Researcher: The target is an alpha-L-rhamnosidase C-terminal domain-containing protein from Streptomyces, possibly just one domain of it: MVRRSRPAAVRWFHSGLVGIRQAPGKAGYRELVIDPRPVGGLTRAEGSYHTPYGLVSARWVREKGRFRLDVGLPPNTTAQVRVPTAGRKAQVTGDGAVFQGIRGARATYGVASGRHGFVGYDGEGR

The starting design is a 78-residue minibinder: QRTLEFGGRPTEAEIERIFELANARDLRRMRREARRAGDEELYERRYDESFDEFYEENFGPEEGEPVYLRFEFPPDDQ

How does it sit?

Modeller: These structures and binding effects, however believable, are computed rather than measured. The binder's second strand, Glu65 to Phe73, pairs with the target strand running from Thr43 to His50. Binder Phe71 rests against target Leu17, Leu42 and Ala45, while the binder's two helices cover target Trp12, Phe13 and Leu17. This design is the first template, the best so far, against which a variant is judged.

Researcher: What does E56D do in the binder's second helix?

Modeller: It is predicted to be tolerated. Glu56 only grazes target Arg6, whereas the shorter Asp forms a salt bridge with it. Binder Asp52 also pairs with target Arg4, but binder Glu57 loses its bridges to target Arg11 and Arg21, so the changes may cancel.

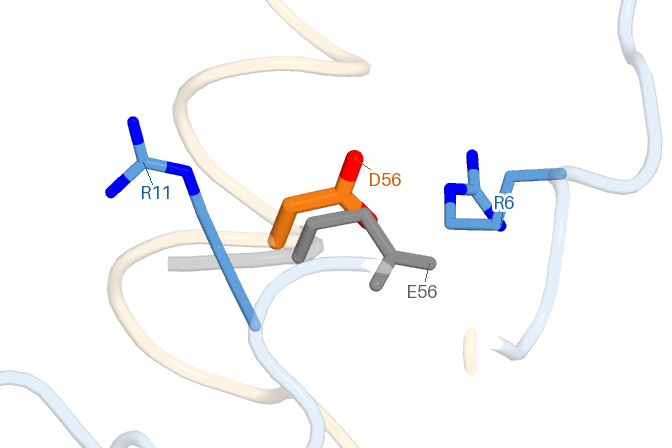
E56D with target Arg6 and Arg11, the old binder overlaid on the new pose; old side chains are gray, new ones orange and target residues blue. Only one of the repeated predictions is pictured each time, with dashes for its possible hydrogen bonds; some don't hold up in repeat predictions, and the text doesn't count them.

Researcher: And Y68S, in the pairing strand?

Modeller: The computed effect is neutral. Serine gives up the ring's packing on target Glu46 but keeps the backbone hydrogen bonding to target Ser48. Binder Arg70 now leans on Glu46, suggesting that the ring is dispensable.

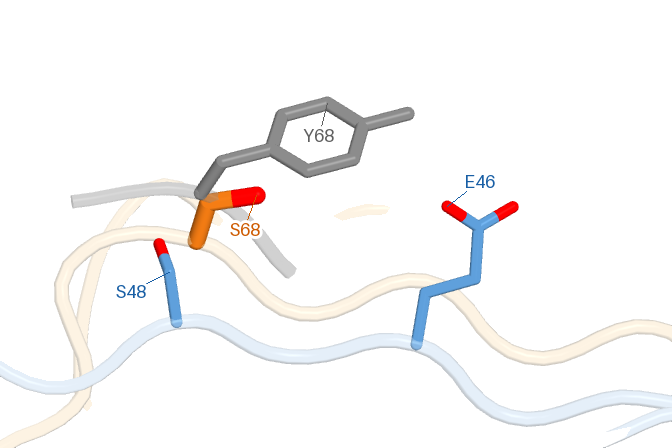
Y68S with target Glu46 and Ser48.

Researcher: What about R70H, further along that strand?

Modeller: This too is predicted to be tolerated. Histidine keeps the backbone pairing with target Glu46 and removes a positive charge near target Arg44. That relief brings no net gain, and the template stays.

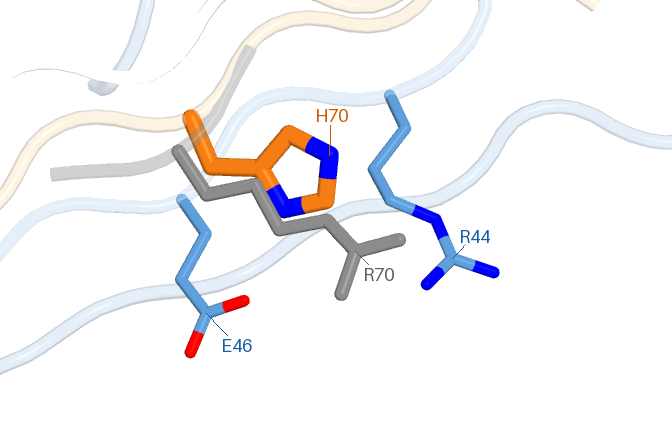
R70H with target Arg44 and Glu46.

Researcher: How does M30Y fare in the first helix?

Modeller: It makes little predicted difference. Met30 lies against target Phe13, while tyrosine finds no lasting contact and the binder shifts. The methionine contact seems expendable.

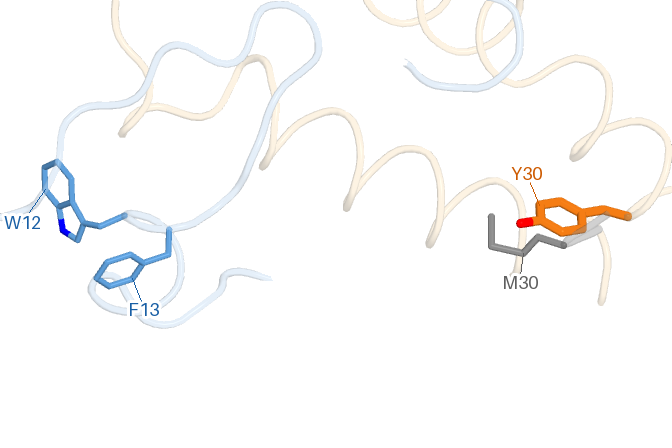
M30Y with target Trp12 and Phe13.

Researcher: What happens with E49Y/Y68E?

Modeller: The pair is predicted to be severely damaging, leaving no reliable binding pose. In the template, binder Glu49 has no steady target contact and Tyr68 lies on target Glu46. An acid at 68 might repel Glu46, but either mutation could be responsible.

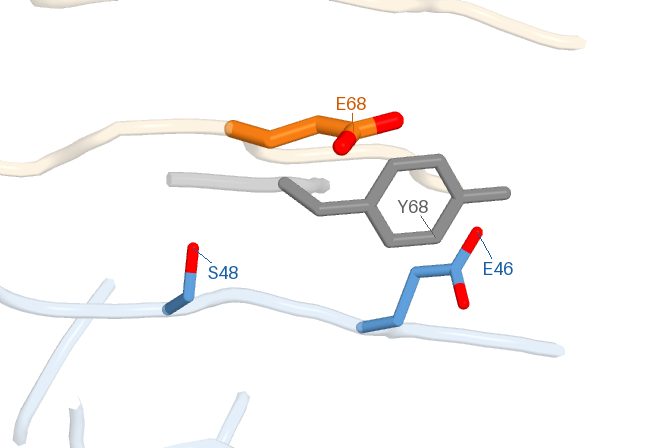
Y68E with target Glu46 and Ser48.

Researcher: And D26F/Y68H?

Modeller: Together they are predicted to be tolerated. Binder Asp26 touches target Phe13, but the new phenylalanine does not settle against it, and the pose moves. His68, like serine, drops the Glu46 packing and keeps the backbone link to target Ser48. The template is unchanged.

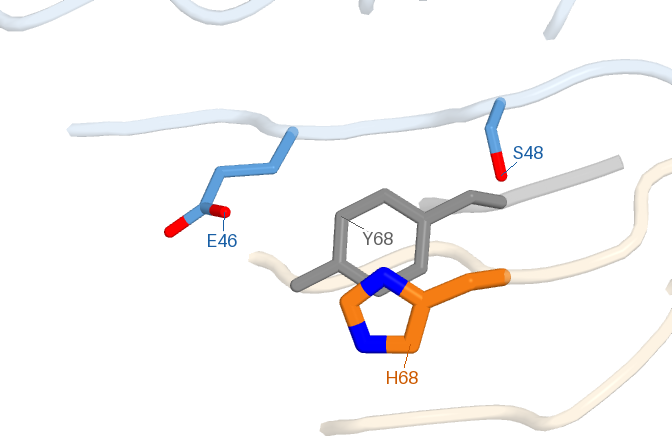
Y68H with target Glu46 and Ser48, the old binder overlaid on the new pose.

Researcher: What does E63P do in the loop before the pairing strand?

Modeller: It is computed to be favorable and becomes the template. Glu63 lies against target Arg21, with a backbone hydrogen bond to target Tyr29; proline instead packs on target Tyr49. Its nonpolar ring suits an aromatic neighbor and may also stiffen the loop.

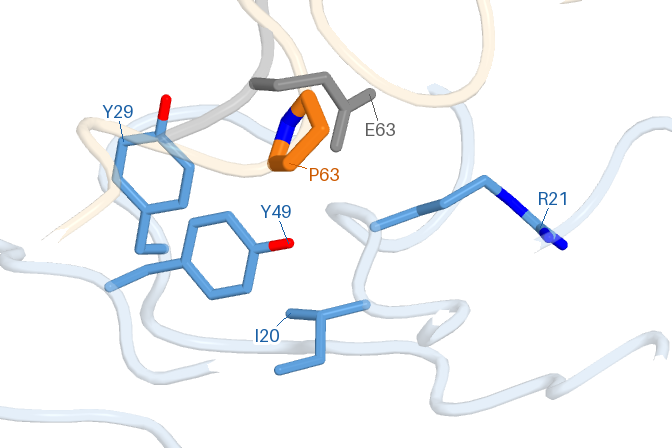
E63P with target Ile20, Arg21, Tyr29 and Tyr49.

Researcher: What about P66N/F73L, near opposite ends of the strand?

Modeller: That is computed to be strongly unfavorable, with no dependable pose. Binder Pro66 normally sits on target Tyr49, and Phe73 on target Leu42. A polar asparagine or a smaller leucine could weaken that packing, though their effects cannot be separated.

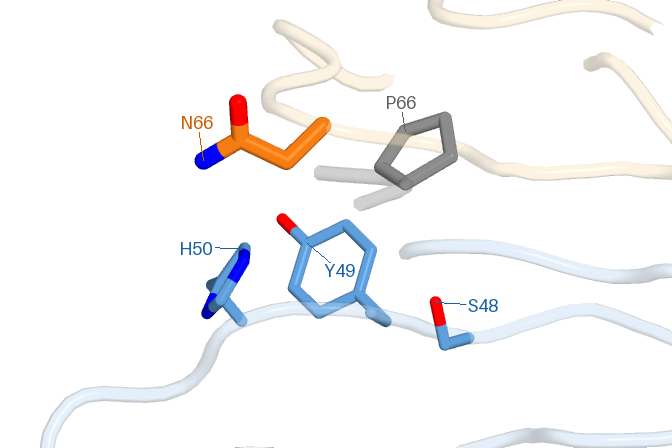
P66N with target Ser48, Tyr49 and His50.

Researcher: And R46I/G64D?

Modeller: The combination is predicted to be very damaging, and the binder's placement becomes uncertain. Binder Arg46, in the second helix, has been packing on target Trp12, and the Gly64 backbone bonding to target Tyr29. Losing arginine's reach or glycine's flexibility might explain it.

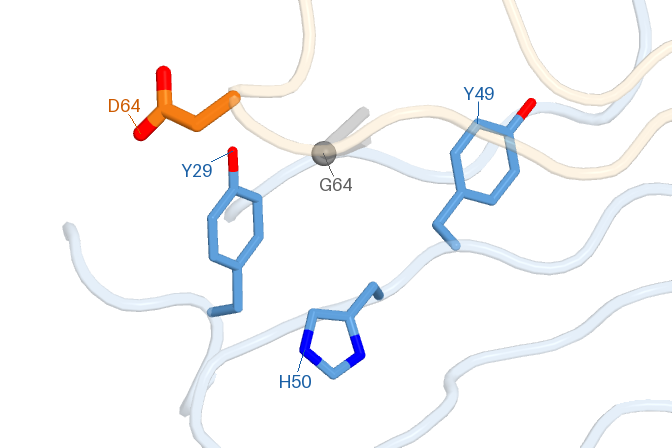
G64D with target Tyr29, Tyr49 and His50, the variant overlaid on the earlier design's pose.

Researcher: How does D48E/V67K compare?

Modeller: It is computed to be unfavorable. Binder position 48 goes from no steady contact to brushing target Arg3. Lys67 keeps valine's contacts with target Ser48, His50 and Leu55, but the pose shifts and the first helix loses packing on target Phe13 and Leu17. Neither mutation can be singled out.

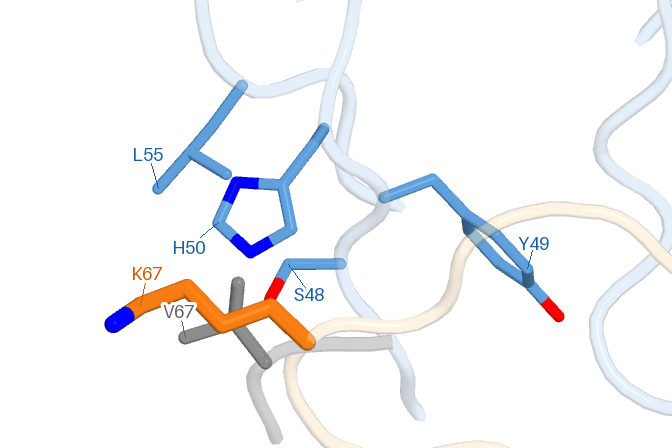
V67K with target Ser48, Tyr49, His50 and Leu55.

Researcher: What does E62D do in the loop?

Modeller: It is predicted to be tolerated. Glu62 only skims the target here, whereas Asp packs on target Arg21 and Gln22 and hydrogen-bonds to the Gln22 backbone. The closer fit yields no clear benefit, so Glu62 stays.

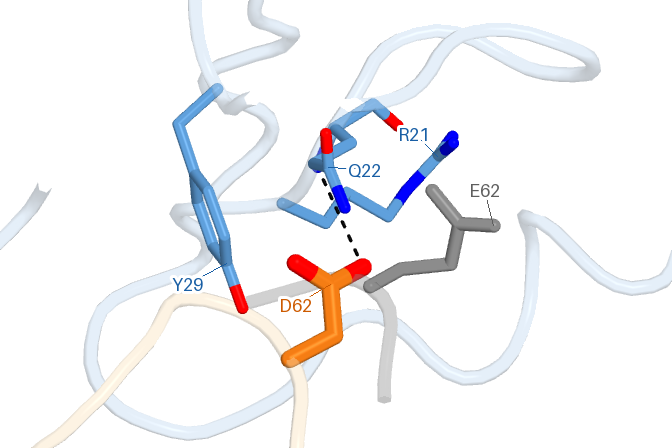
E62D with target Arg21, Gln22 and Tyr29.

Researcher: What about Y68W?

Modeller: Tryptophan is predicted to be damaging. It keeps tyrosine's contacts with target Glu46 and Ser48, yet binder Leu27 leaves target Phe13 and binder Val67 leaves target Leu55. Since smaller residues are accepted, bulk may be the problem, although the local contacts do not show why.

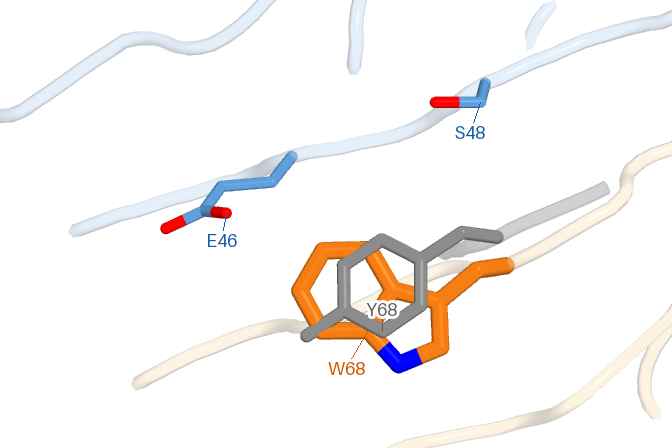
Y68W with target Glu46 and Ser48.

Researcher: And R70E?

Modeller: The charge reversal is computed to be highly unfavorable, and no trustworthy pose remains. An acid might seem a good partner for target Arg44, but this position pairs through its backbone with target Glu46. With arginine and histidine both accepted, repulsion from Glu46 is a plausible cause.

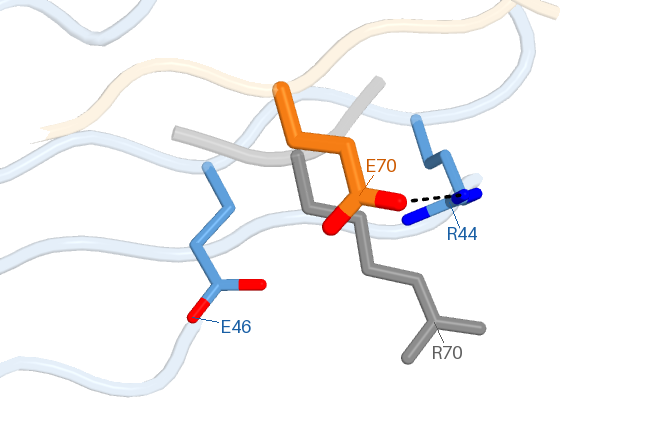
R70E with target Arg44 and Glu46.

Researcher: How does E49V/L69V turn out?

Modeller: It is predicted to be severely damaging, without a well-defined pose. Binder Leu69 packs on target Tyr49, which valine may be too short to reach. However, binder Glu49, despite lacking a steady target contact, is also replaced in the damaging E49Y/Y68E, so it could matter indirectly.

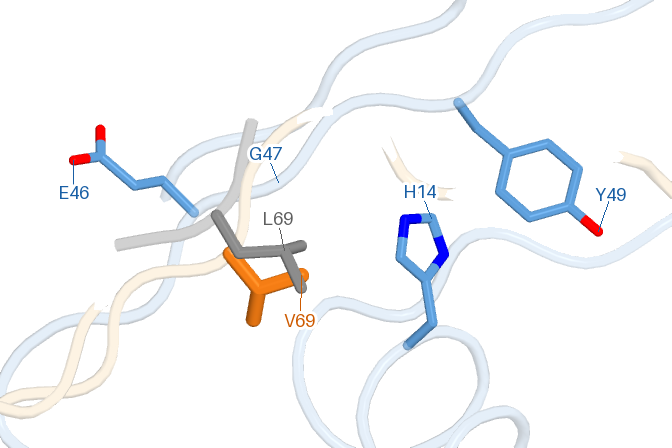
L69V with target His14, Glu46, Gly47 and Tyr49.

Researcher: What does I15M do in the first helix?

Modeller: It is predicted to be advantageous and joins the template. Ile15 has no consistent target contact, but methionine lies against target Trp12, Phe13 and His14; its long, flexible chain probably fits well among these rings. The pose shifts, so binder Phe51 and Phe54 take over from Asn23 and Asp26 on Phe13, and binder Pro10 meets His14.

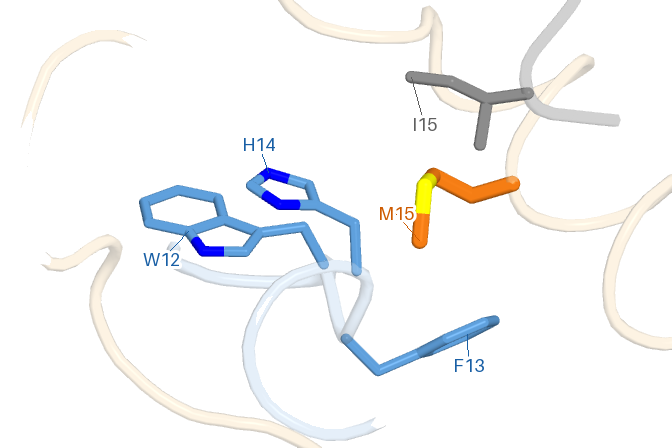
I15M with target Trp12, Phe13 and His14.

Researcher: And F71V, in the pairing strand?

Modeller: The computed result is strongly unfavorable, with no credible pose. Binder Phe71 now nestles among target His14, Leu17, Val18, Leu42 and Ala45. Valine probably leaves much of that largely hydrophobic pocket empty.

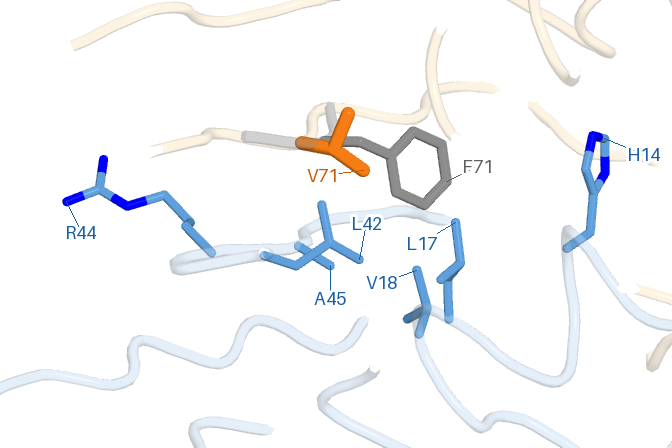
F71V with target His14, Leu17, Val18, Leu42, Arg44 and Ala45.

Researcher: What about G64K in the loop?

Modeller: It is computed to be unfavorable. Glycine now hardly meets target Tyr49 and His50, while lysine packs on target Tyr29 and Tyr49 and hydrogen-bonds to the backbone of target Ile20. But the binder shifts, taking Met15 off target Trp12 and Phe13, which may cost more than the loop gains.

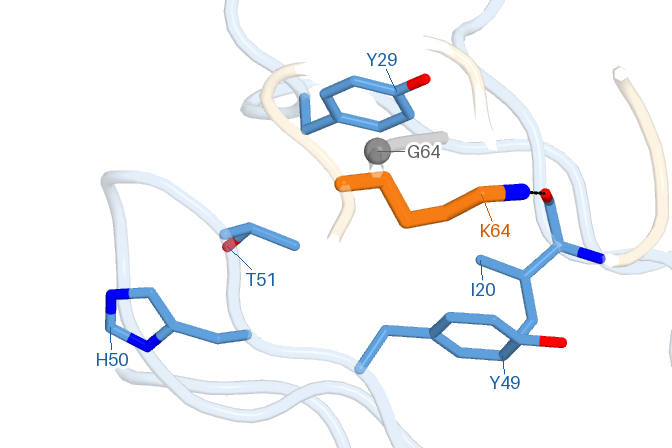
G64K with target Ile20, Tyr29, Tyr49, His50 and Thr51.

Researcher: How does Y55D/F59H fare, in the second helix and the following loop?

Modeller: The pair is predicted to be advantageous, and both mutations are carried forward. Asp55 trades tyrosine's contacts with target Val10 for a salt bridge to target Arg11, while still touching target Phe13. Where Phe59 only brushes the surface, histidine packs on Arg11 and Phe13, hydrogen-bonds to Arg11 and bonds through its backbone to target Arg21. Polar partners probably suit Arg11, though neither mutation is isolated.

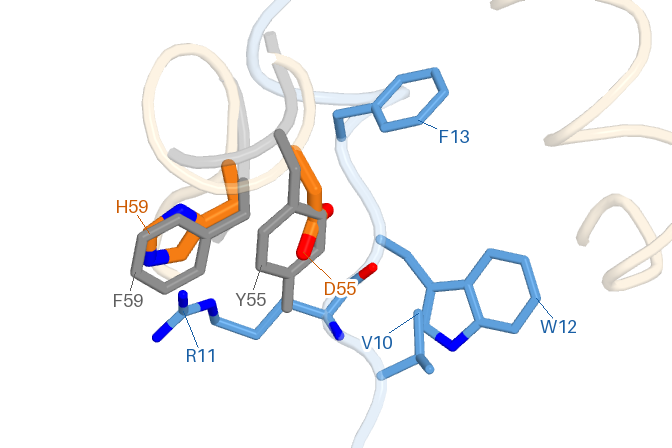
Y55D/F59H with target Val10, Arg11, Trp12 and Phe13.

Researcher: And F71L?

Modeller: Leucine is predicted to be very damaging. It keeps phenylalanine's packing on target Leu17, Leu42 and Ala45 but no longer reaches His14 or Val18. As with valine, a smaller hydrophobic side chain seems unable to fill the pocket.

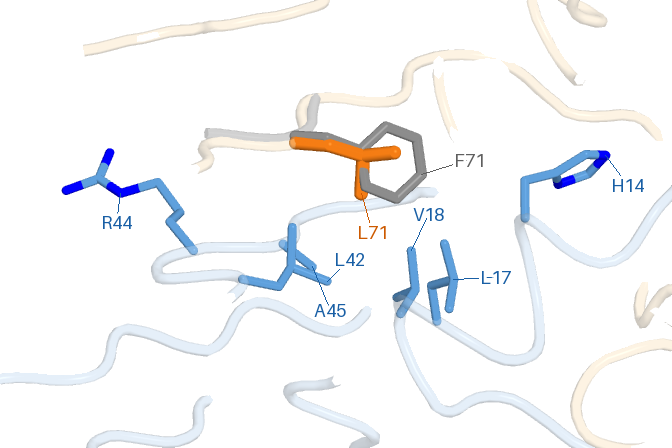
F71L with target His14, Leu17, Val18, Leu42, Arg44 and Ala45.

Researcher: Which design is best overall?

Modeller: The one carrying I15M/Y55D/F59H/E63P, which is computed to be far more favorable than the start and has a confidently predicted interface: QRTLEFGGRPTEAEMERIFELANARDLRRMRREARRAGDEELYERRYDESFDEFDEENHGPEPGEPVYLRFEFPPDDQ

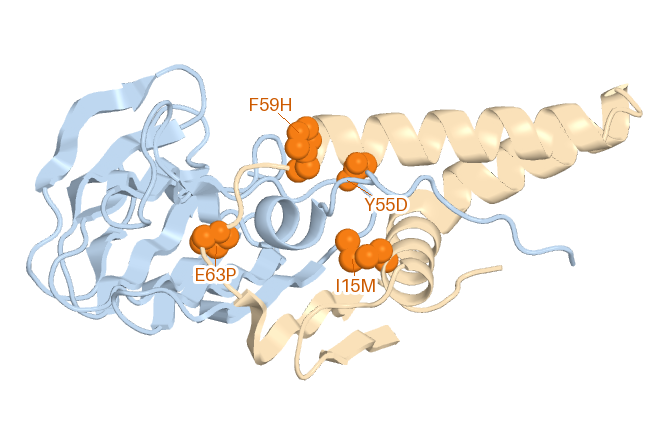
The whole final complex, target pale blue and binder pale orange, with side chains that differ from the start as orange spheres.

Researcher: So what does this target want from a binder?

Modeller: The predictions favor a strand paired along target Thr43 to His50, with phenylalanine at binder position 71 filling the neighboring pocket. They favor methionine at 15 against target Trp12, Phe13 and His14, and proline at 63 against target Tyr49. Asp55 and His59 together provide acidic and hydrogen-bonding partners for target Arg11.

Binder Pro66, Leu69 and Phe73 supply nonpolar packing and look worth keeping, as do Glu49 and Val67, though the evidence for each comes only from paired mutations. Glycine remains the preferred residue at 64. Position 68 accepts serine or histidine, and 70 accepts histidine.

The predictions argue against shrinking Phe71, putting tryptophan at 68, or placing an acid at 70, and perhaps at 68, beside target Glu46. They also discourage extra loop contacts that come at the expense of packing on the target's aromatic patch.